Q: A phenylalanine sits in a loop at this site on the target, a DUF4377 domain-containing protein from Porphyromonas.

Its sequence is: MNNTIEEDWTEDITILVASDIVDFYPFENNGIPTKGIKVKEESDKVWKSLPVTFIAGFNYESGYEYKLQVLKNHLARHPMDGLAYSYSLKEIIYKKKVVNIP

The starting nanobody is: QVQLQESGGGLVQPGGSLRLSCAASGSTVSINIMGWYRQDPGKGRELVALIFKGGSTHYAGSVKGRFTISRDNAKNTVYLEMSSLKPEDTAVYYCNAYVFGPGGYAGNFWGQGTQVTVSS

The predicted pose of the binder on its target:
Amino acid sequence: MNNTIEEDWTEDITILVASDIVDFYPFENNGIPTKGIKVKEESDKVWKSLPVTFIAGFNYESGYEYKLQVLKNHLARHPMDGLAYSYSLKEIIYKKKVVNIP
Amino acid sequence: QVQLQESGGGLVQPGGSLRLSCAASGSTVSINIMGWYRQDPGKGRELVALIFKGGSTHYAGSVKGRFTISRDNAKNTVYLEMSSLKPEDTAVYYCNAYVFGPGGYAGNFWGQGTQVTVSS
């Protein structure tokens, strides 16, 4: 079915990225983890895990926390069990090394 | 898996025009977004333009009115037509595809980049 009358839409948002890389468990890999990042939209209360490559244009470095301006792309067409959005990096607002002093 | 190949970069004077191409191959039916990003040395990639599966487009404010993204479905190719080029448009331009995989999870795929230099 062609669904060309629905439209994608976008918004500028701020997201936070935590300093620790985590294991991420995508369904398509039979439970085999890939590297992930913890992300929170600034307006949300809850952190979520995403693949390390999820934010287009963003090169994550472990040990840093970030605040990013991103374009959140709301997708008119997506699989039933897929995310209805993606992130495209617009700007790194800050990148701060998290240092543990022994 | 999706492979992307950019072409069309080069040296141009201010006010000039270039057309970038990005040919996609592999599992192209699963591509939801294609786009162009650009990168100066030592910086992150800056979004330039997106084209969605339904035909909608998005442009960065700095290029709106000067750049046009389009696609040719028969060739699985996306174009960036750049006009009124300025020195600040100098960058490596990367093609990007946002692709849904099995189980609904998506990934970003990238070309190797093509250099655009705007200089007198």
């Amino acid at each position: 079915m062609n669904n060309t009358i629905e439209e994608d839409w976008t918004e500028d948002i701020t997201i936070l990225v935590a300093s620790d890389i985590v294991d991420f468990y995508p369904f398509e890999n039979n439970g085999i983890p890939t590297k992930g990042i913890k992300v929170k939209e600034e307006s949300d209360k809850v952190w979520k895990s995403l693949p390390v490559t999820f934010i287009a244009g963003f090169n994550y470095e472990s040990g840093y926390e970030y605040k990013l301006q991103v374009l959140k792309n709301h997708l008119a067409r997506h699989p039933m069990d897929g995310l209805a959005y993606s992130y495209s990096l617009k700007e790194i607002i800050y990148k701060k090394k998290v240092v543990n002093i022994p | 898996q999706v492979q992307l190949q950019e072409s069309g970069g080069g040296l141009v004077q201010p006010g000039g025009s270039l057309r970038l191409s990005c040919a996609a191959s592999g599992s192209t039916v699963s591509i939801n977004i294609m786009g162009w990003y650009r990168q100066d040395p030592g910086k992150g990639r800056e979004l330039v333009a997106l084209i969605f599966k339904g035909g909608s487009t998005h442009y960065a404010g700095s290029v709106k009115g000067r750049f046009t993204i389009s696609r040719d479905n028969a060739k699985n190719t996306v174009y960036l037509e750049m006009s009124s080029l300025k020195p600040e448009d100098t960058a490596v331009y990367y093609c990007n595809a946002y692709v849904f995989g099995p189980g609904g999870y998506a990934g970003n795929f990238w070309g190797q980049g093509t250099q655009v230099t705007v200089s007198s």

How do they meet?

A: The binder's CDR3 lies along that residue, the target's Phe54, and neighboring loops, while CDR1 and CDR2 reach the target's Asn73 and Leu75. Numbering is sequential along each chain, and all mutations are in the binder. Every structure and outcome here is computed rather than measured.

Q: Do asparagine 32 to tyrosine and leucine 50 to arginine disrupt predicted association?

A: Yes, severely. In CDR1, Asn32 hydrogen-bonds to the backbone of the target's Arg77, while Leu50 in CDR2 grazes its Leu71. The variant has no reliable pose, so contacts cannot explain the loss.

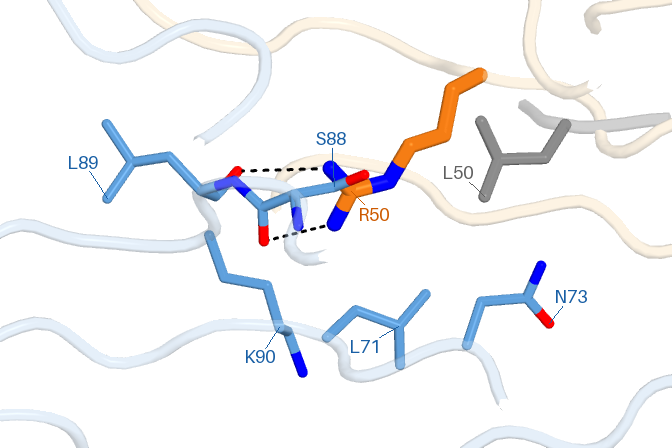
Leucine 50 to arginine near target Leu71, Asn73 and Ser88, with the old side chain gray, the new orange and the target blue. Throughout, dashed lines are the polar contacts of just the one model drawn; a bond that most other predictions lack is treated as absent in the text.

Q: What is your estimate for tyrosine 98 to phenylalanine with phenylalanine 100 to isoleucine?

A: Binding strengthens, by this estimate, making this CDR3 pair the current lead. Phe98 keeps the target's Phe54 and Ser86 but gives up a hydrogen bond to its Tyr85 backbone. Ile100 keeps the target's Leu75 and Pro79, releasing His78. Nonpolar contact may suffice here, though neither mutation is isolated.

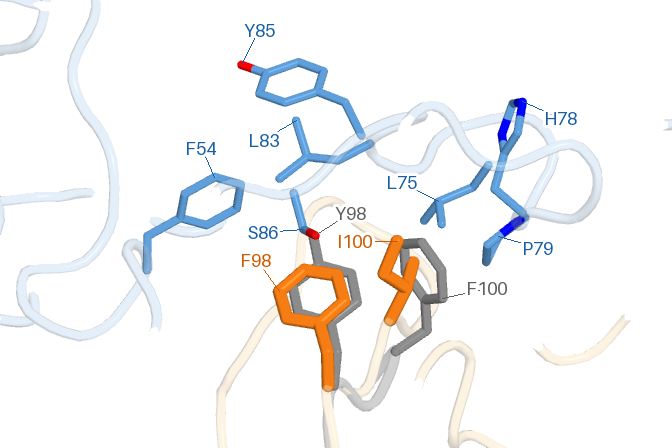
Tyrosine 98 to phenylalanine and phenylalanine 100 to isoleucine near target Phe54 and Pro79.

Q: Tell me whether glycine 103 to arginine with asparagine 108 to arginine gains or loses predicted affinity.

A: It loses affinity. Arg103 leans on the target's Phe27 but forfeits glycine's backbone hydrogen bonds to Phe27 and Asp81. Arg108 preserves asparagine's bonds to the target's Thr53 and Phe54 backbone and adds Tyr87. Both may be too bulky for CDR3.

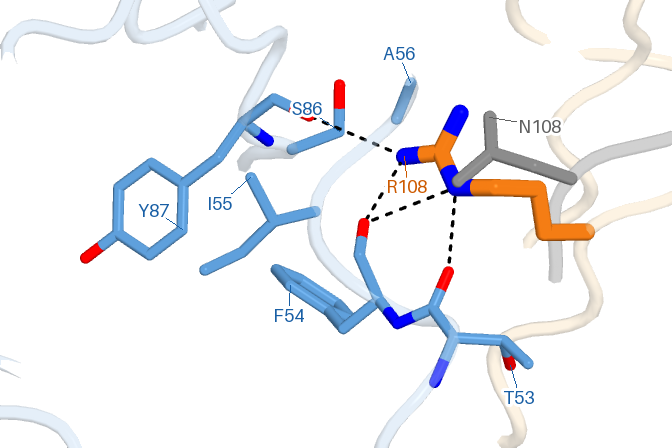
Asparagine 108 to arginine near target Thr53, Phe54 and Tyr87.

Q: How would predicted binding shift with isoleucine 33 to valine?

A: It would likely weaken sharply. In CDR1, Ile33 rests against the target's Asn73 and Leu75. The shorter valine reaches neither, and binder Asn32 and Tyr37 lose their hydrogen bonds, suggesting that isoleucine helps seat its neighbors.

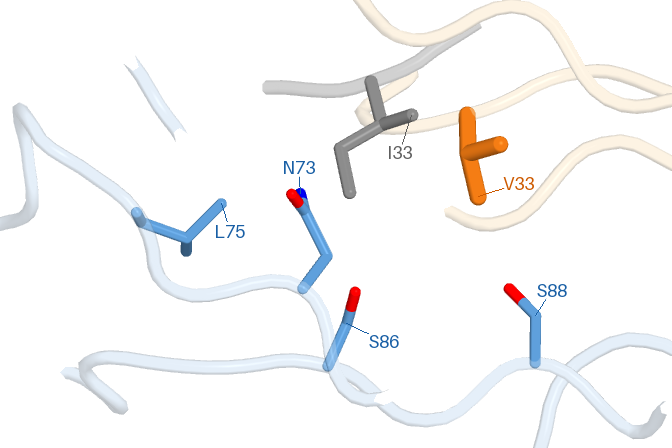
Isoleucine 33 to valine near target Asn73 and Leu75.

Q: Is phenylalanine 98 to leucine with asparagine 108 to aspartate predicted to strengthen or weaken binding?

A: To weaken it greatly. Leu98 loses the target's Phe54, and Asp108 trades the bonds to its Thr53 and Phe54 backbone for one to Gly57. Aspartate lacks asparagine's hydrogen-bond donor, which may matter.

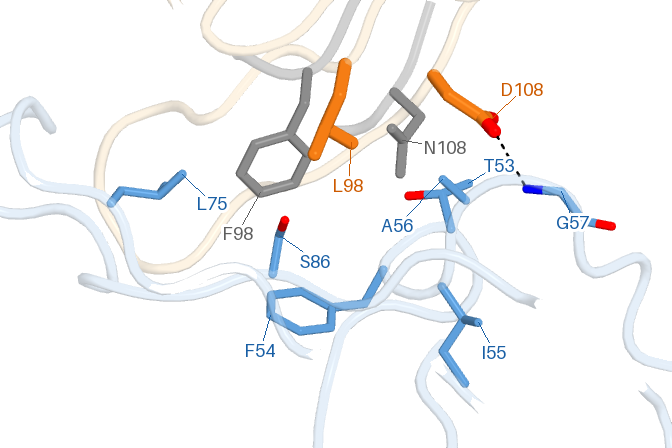
Phenylalanine 98 to leucine and asparagine 108 to aspartate near target Thr53 and Phe54.

Q: Does glycine 104 to leucine disrupt predicted association?

A: No, it promotes association and joins the current lead. Glycine, in CDR3, only skims the target's Asp81. Leucine nestles against its Phe24, Pro26 and Leu83, with a backbone hydrogen bond to Pro26, apparently covering an underused hydrophobic patch.

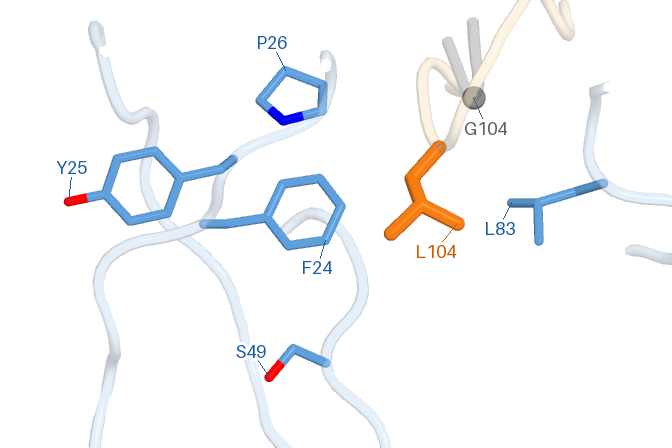
Glycine 104 to leucine near target Phe24, Pro26 and Leu83.

Q: Your estimate for isoleucine 100 to glutamine with asparagine 108 to leucine?

A: Binding weakens greatly, by this estimate. Gln100 keeps the target's Pro79 and bonds to its Leu83 backbone, but puts an amide among nonpolar residues. Leu108 retains the target's Ala56 yet cannot make asparagine's hydrogen bonds. Either mismatch could be responsible.

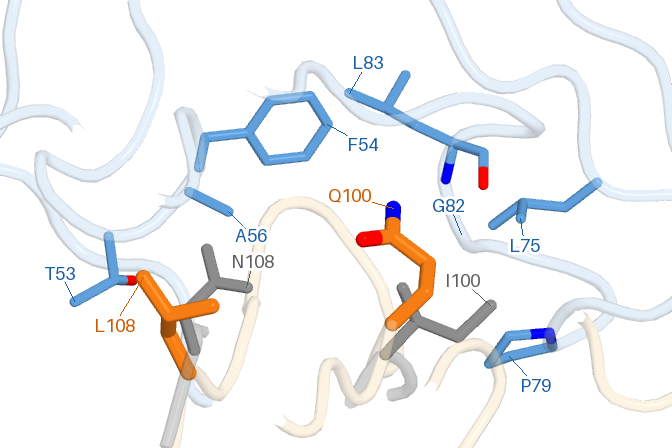
Isoleucine 100 to glutamine and asparagine 108 to leucine near target Pro79, Leu83 and Ala56.

Q: Tell me whether phenylalanine 98 to histidine with proline 102 to alanine gains or loses predicted affinity.

A: It loses a great deal. His98 hydrogen-bonds to the target's Ser86 but abandons Phe54. Ala102 gains a backbone bond to the target's Phe27, which proline merely brushes. Added polarity or a looser CDR3 could explain the drop.

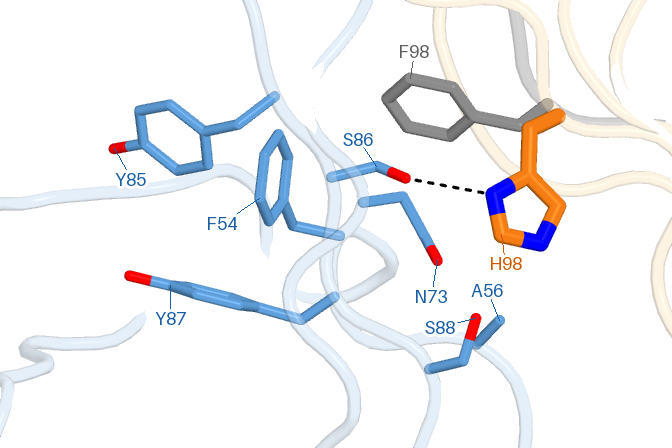
Phenylalanine 98 to histidine near target Phe54 and Ser86.

Q: How would predicted binding shift with phenylalanine 98 to asparagine and asparagine 108 to phenylalanine?

A: It would likely weaken. Asn98 bonds to the target's Ser86 and leaves Phe54. Phe108 spreads over its Thr53, Ile55, Ala56 and Gly57, without the backbone bonds. The ring and amide do not seem interchangeable.

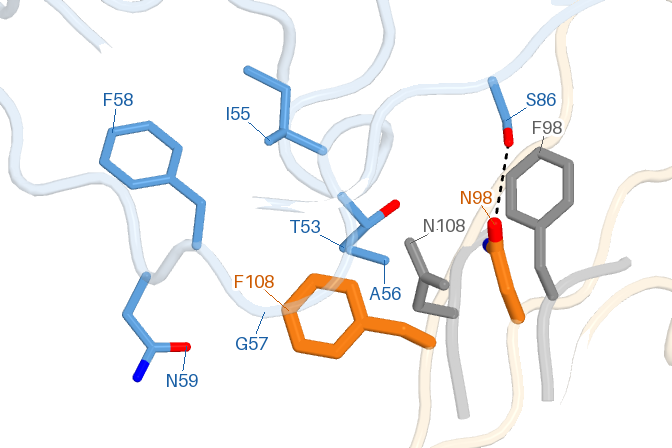
Phenylalanine 98 to asparagine and asparagine 108 to phenylalanine near target Ala56 and Ser86.

Q: Is glycine 101 to asparagine predicted to strengthen or weaken binding?

A: To weaken it. Both residues only graze the target's Pro79, but binder Leu104 now loses the target's Phe24. Glycine may permit a CDR3 bend that positions the leucine.

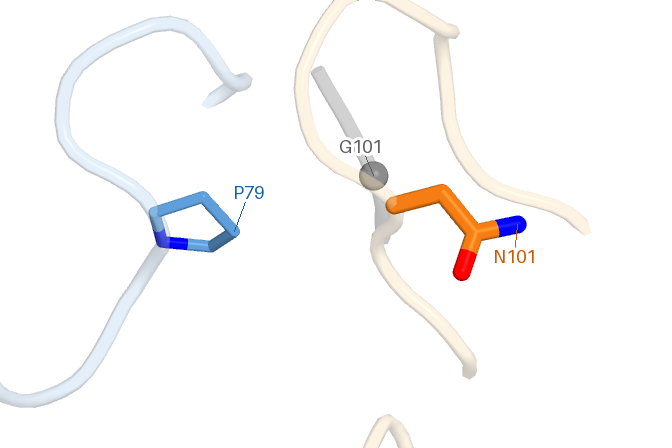
Glycine 101 to asparagine near target Pro79.

Q: Do glycine 103 to alanine and leucine 104 to isoleucine disrupt predicted association?

A: Yes. Ala103 keeps its backbone bond to the target's Asp81 and adds Phe27. Ile104 retains the target's Phe24 but loses Pro26 and Leu83. Branching nearer the backbone may fit poorly, though alanine could share the blame.

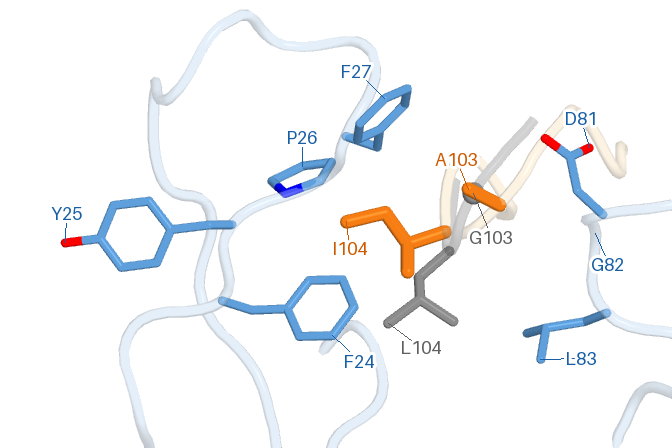
Glycine 103 to alanine and leucine 104 to isoleucine near target Phe24, Pro26 and Phe27.

Q: Your estimate for glycine 54 to serine?

A: Binding is preserved, by this estimate, and the current lead stays. This CDR2 glycine hardly meets the target's Asp8, whereas serine hydrogen-bonds to it. The bond may only replace one made with water.

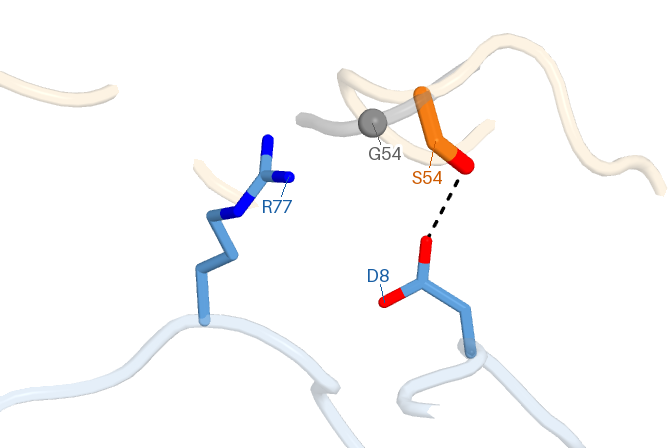
Glycine 54 to serine near target Asp8 and Arg77.

Q: Tell me whether proline 102 to leucine with asparagine 108 to glycine gains or loses predicted affinity.

A: It loses heavily. Unlike proline, Leu102 engages the target's Phe24, Pro51 and Leu83, while Gly108 drops asparagine's hydrogen bonds. The binder shifts and CDR1 leaves the target's Leu75, so the new contacts seem to come at the expense of established ones.

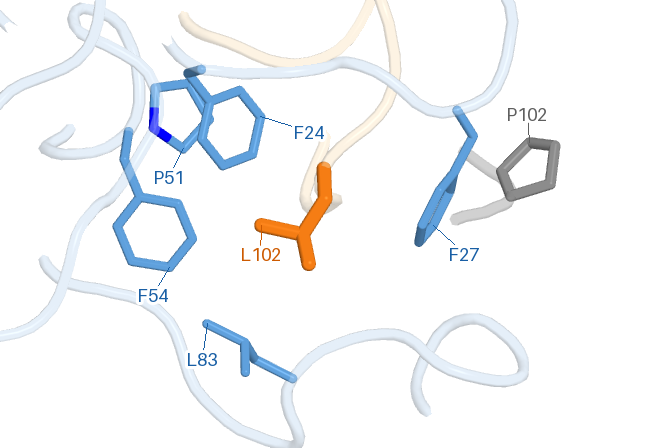
Proline 102 to leucine near target Phe24, Pro51 and Leu83, with the old binder laid onto the new pose.

Q: How would predicted binding shift with phenylalanine 98 to leucine and tyrosine 105 to aspartate?

A: It would likely weaken. Leu98 keeps the target's Ser86 but not Phe54. Tyr105 lies against the target's Phe27, whereas aspartate finds no lasting partner, and neighboring Leu104 slips off the target's Phe24.

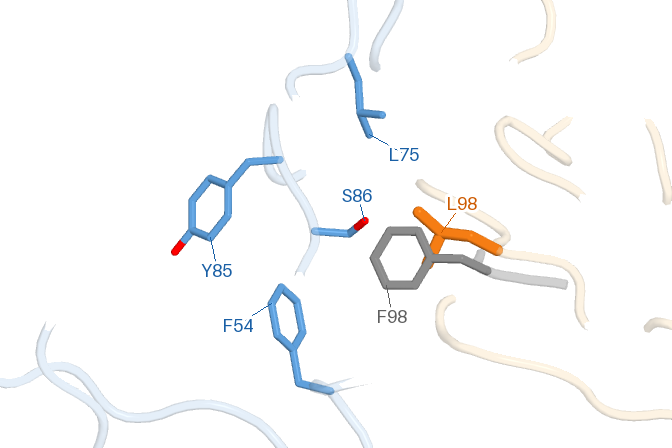
Phenylalanine 98 to leucine near target Phe54 and Ser86.

Q: Is glycine 101 to serine with asparagine 108 to arginine predicted to strengthen or weaken binding?

A: To weaken it greatly. Ser101 gains little, and Arg108 exchanges the bond to the target's Thr53 for one to Tyr87. Binder Leu104 again loses the target's Phe24, consistent with a disturbed loop.

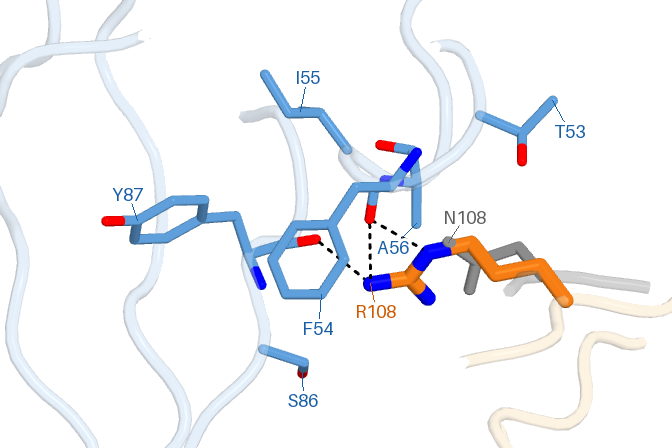
Asparagine 108 to arginine near target Thr53, Phe54 and Tyr87.

Q: Does phenylalanine 98 to leucine alone disrupt predicted association?

A: No, association is about the same, and the current lead stays. Leucine keeps the target's Ser86 and loses Phe54, so that ring contact seems dispensable. This points to Asp105, and less directly Asp108, as the liabilities in the earlier leucine pairs.

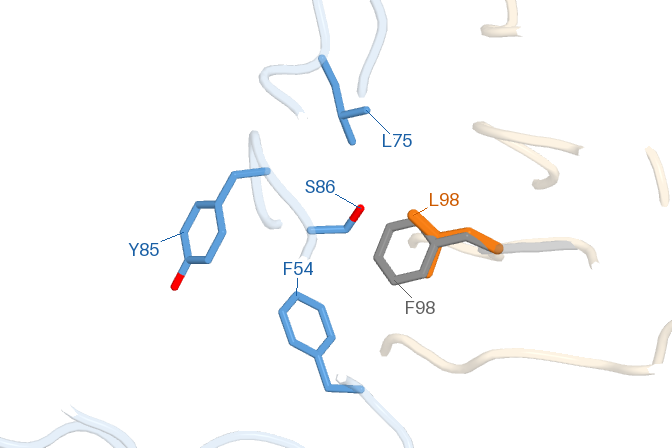
Phenylalanine 98 to leucine near target Phe54, Tyr85 and Ser86.

Q: Your estimate for threonine 57 to alanine with isoleucine 100 to leucine?

A: Binding strengthens, by this estimate, and both enter the current lead. Position 57 in CDR2 makes no lasting contact either way. Leu100 keeps the target's Pro79 and trades His78 for the nonpolar Leu83. That is a plausible gain, but this step cannot separate the mutations.

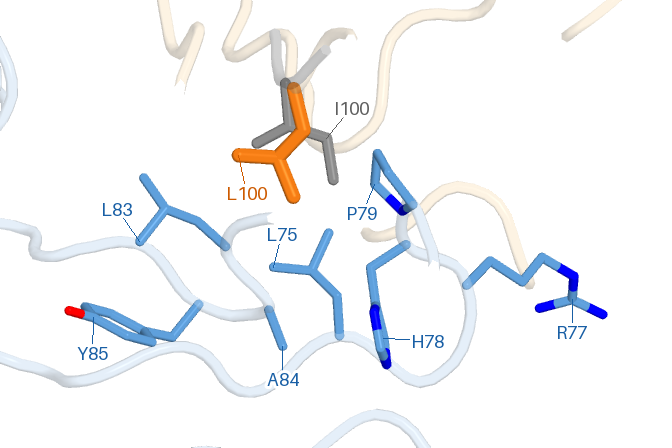
Isoleucine 100 to leucine near target His78, Pro79 and Leu83.

Q: Tell me whether glycine 103 to serine gains or loses predicted affinity.

A: It loses affinity. Glycine skims the target's Pro26 and Asp81, while serine settles against its Phe27, as arginine and alanine do. The contacts show no clear penalty, so glycine's flexibility may be what counts.

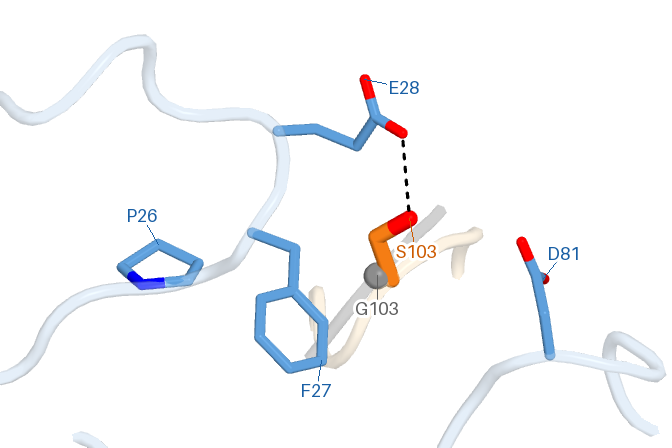
Glycine 103 to serine near target Pro26, Phe27 and Asp81.

Q: How would predicted binding shift with phenylalanine 52 to tyrosine and leucine 100 to phenylalanine?

A: It would likely weaken sharply. In CDR2, Tyr52 keeps the target's Asp8, Thr10, Asn73 and Leu75 and adds a hydrogen bond to Asn73. Phe100 adds the target's Leu75 and His78, but binder Leu104 loses the target's Phe24. Crowding by either larger side chain is possible.

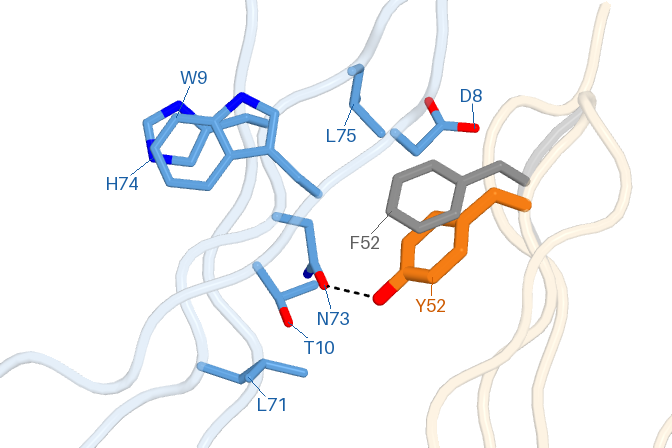
Phenylalanine 52 to tyrosine near target Asp8, Thr10, Asn73 and Leu75.

Q: Which design comes out best?

A: The one carrying Ala57, Phe98, Leu100 and Leu104, predicted to be far better than the start, with a confidently modelled interface.

Its sequence is: QVQLQESGGGLVQPGGSLRLSCAASGSTVSINIMGWYRQDPGKGRELVALIFKGGSAHYAGSVKGRFTISRDNAKNTVYLEMSSLKPEDTAVYYCNAFVLGPGLYAGNFWGQGTQVTVSS

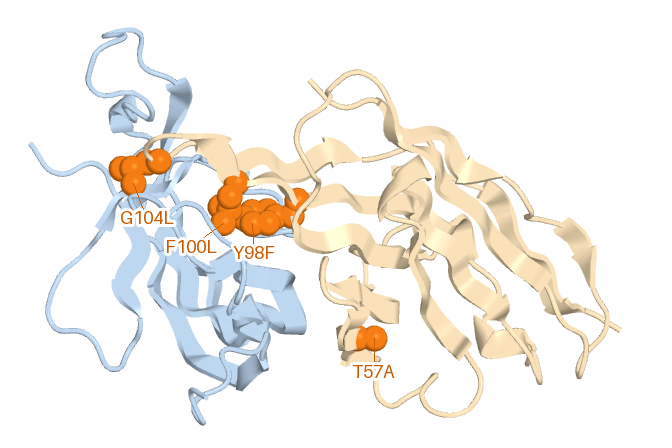
The final complex, target pale blue and binder pale orange, with changed side chains as orange spheres.

Q: What does this target want from a binder?

A: The predictions favor nonpolar side chains on a precisely shaped CDR3: leucine at 104 against the target's Phe24 and Leu83, leucine at 100 against its Pro79, and phenylalanine or leucine at 98 beside its Ser86. Binder Ile33 and Phe52 cover the target's Asn73 and Leu75, and framework Tyr37 and Trp110 meet its Ala56. Binder Asn32 and Asn108 supply hydrogen bonds to the target's backbone, and every replacement of Asn108 fares worse, though always alongside another mutation.

The predictions also favor keeping Gly101, Gly103 and, less certainly, Pro102 and Tyr105. They discourage shortening Ile33 and, on paired evidence, polar side chains at 98 or 100. An extra hydrogen bond or contact is no guarantee of stronger predicted binding.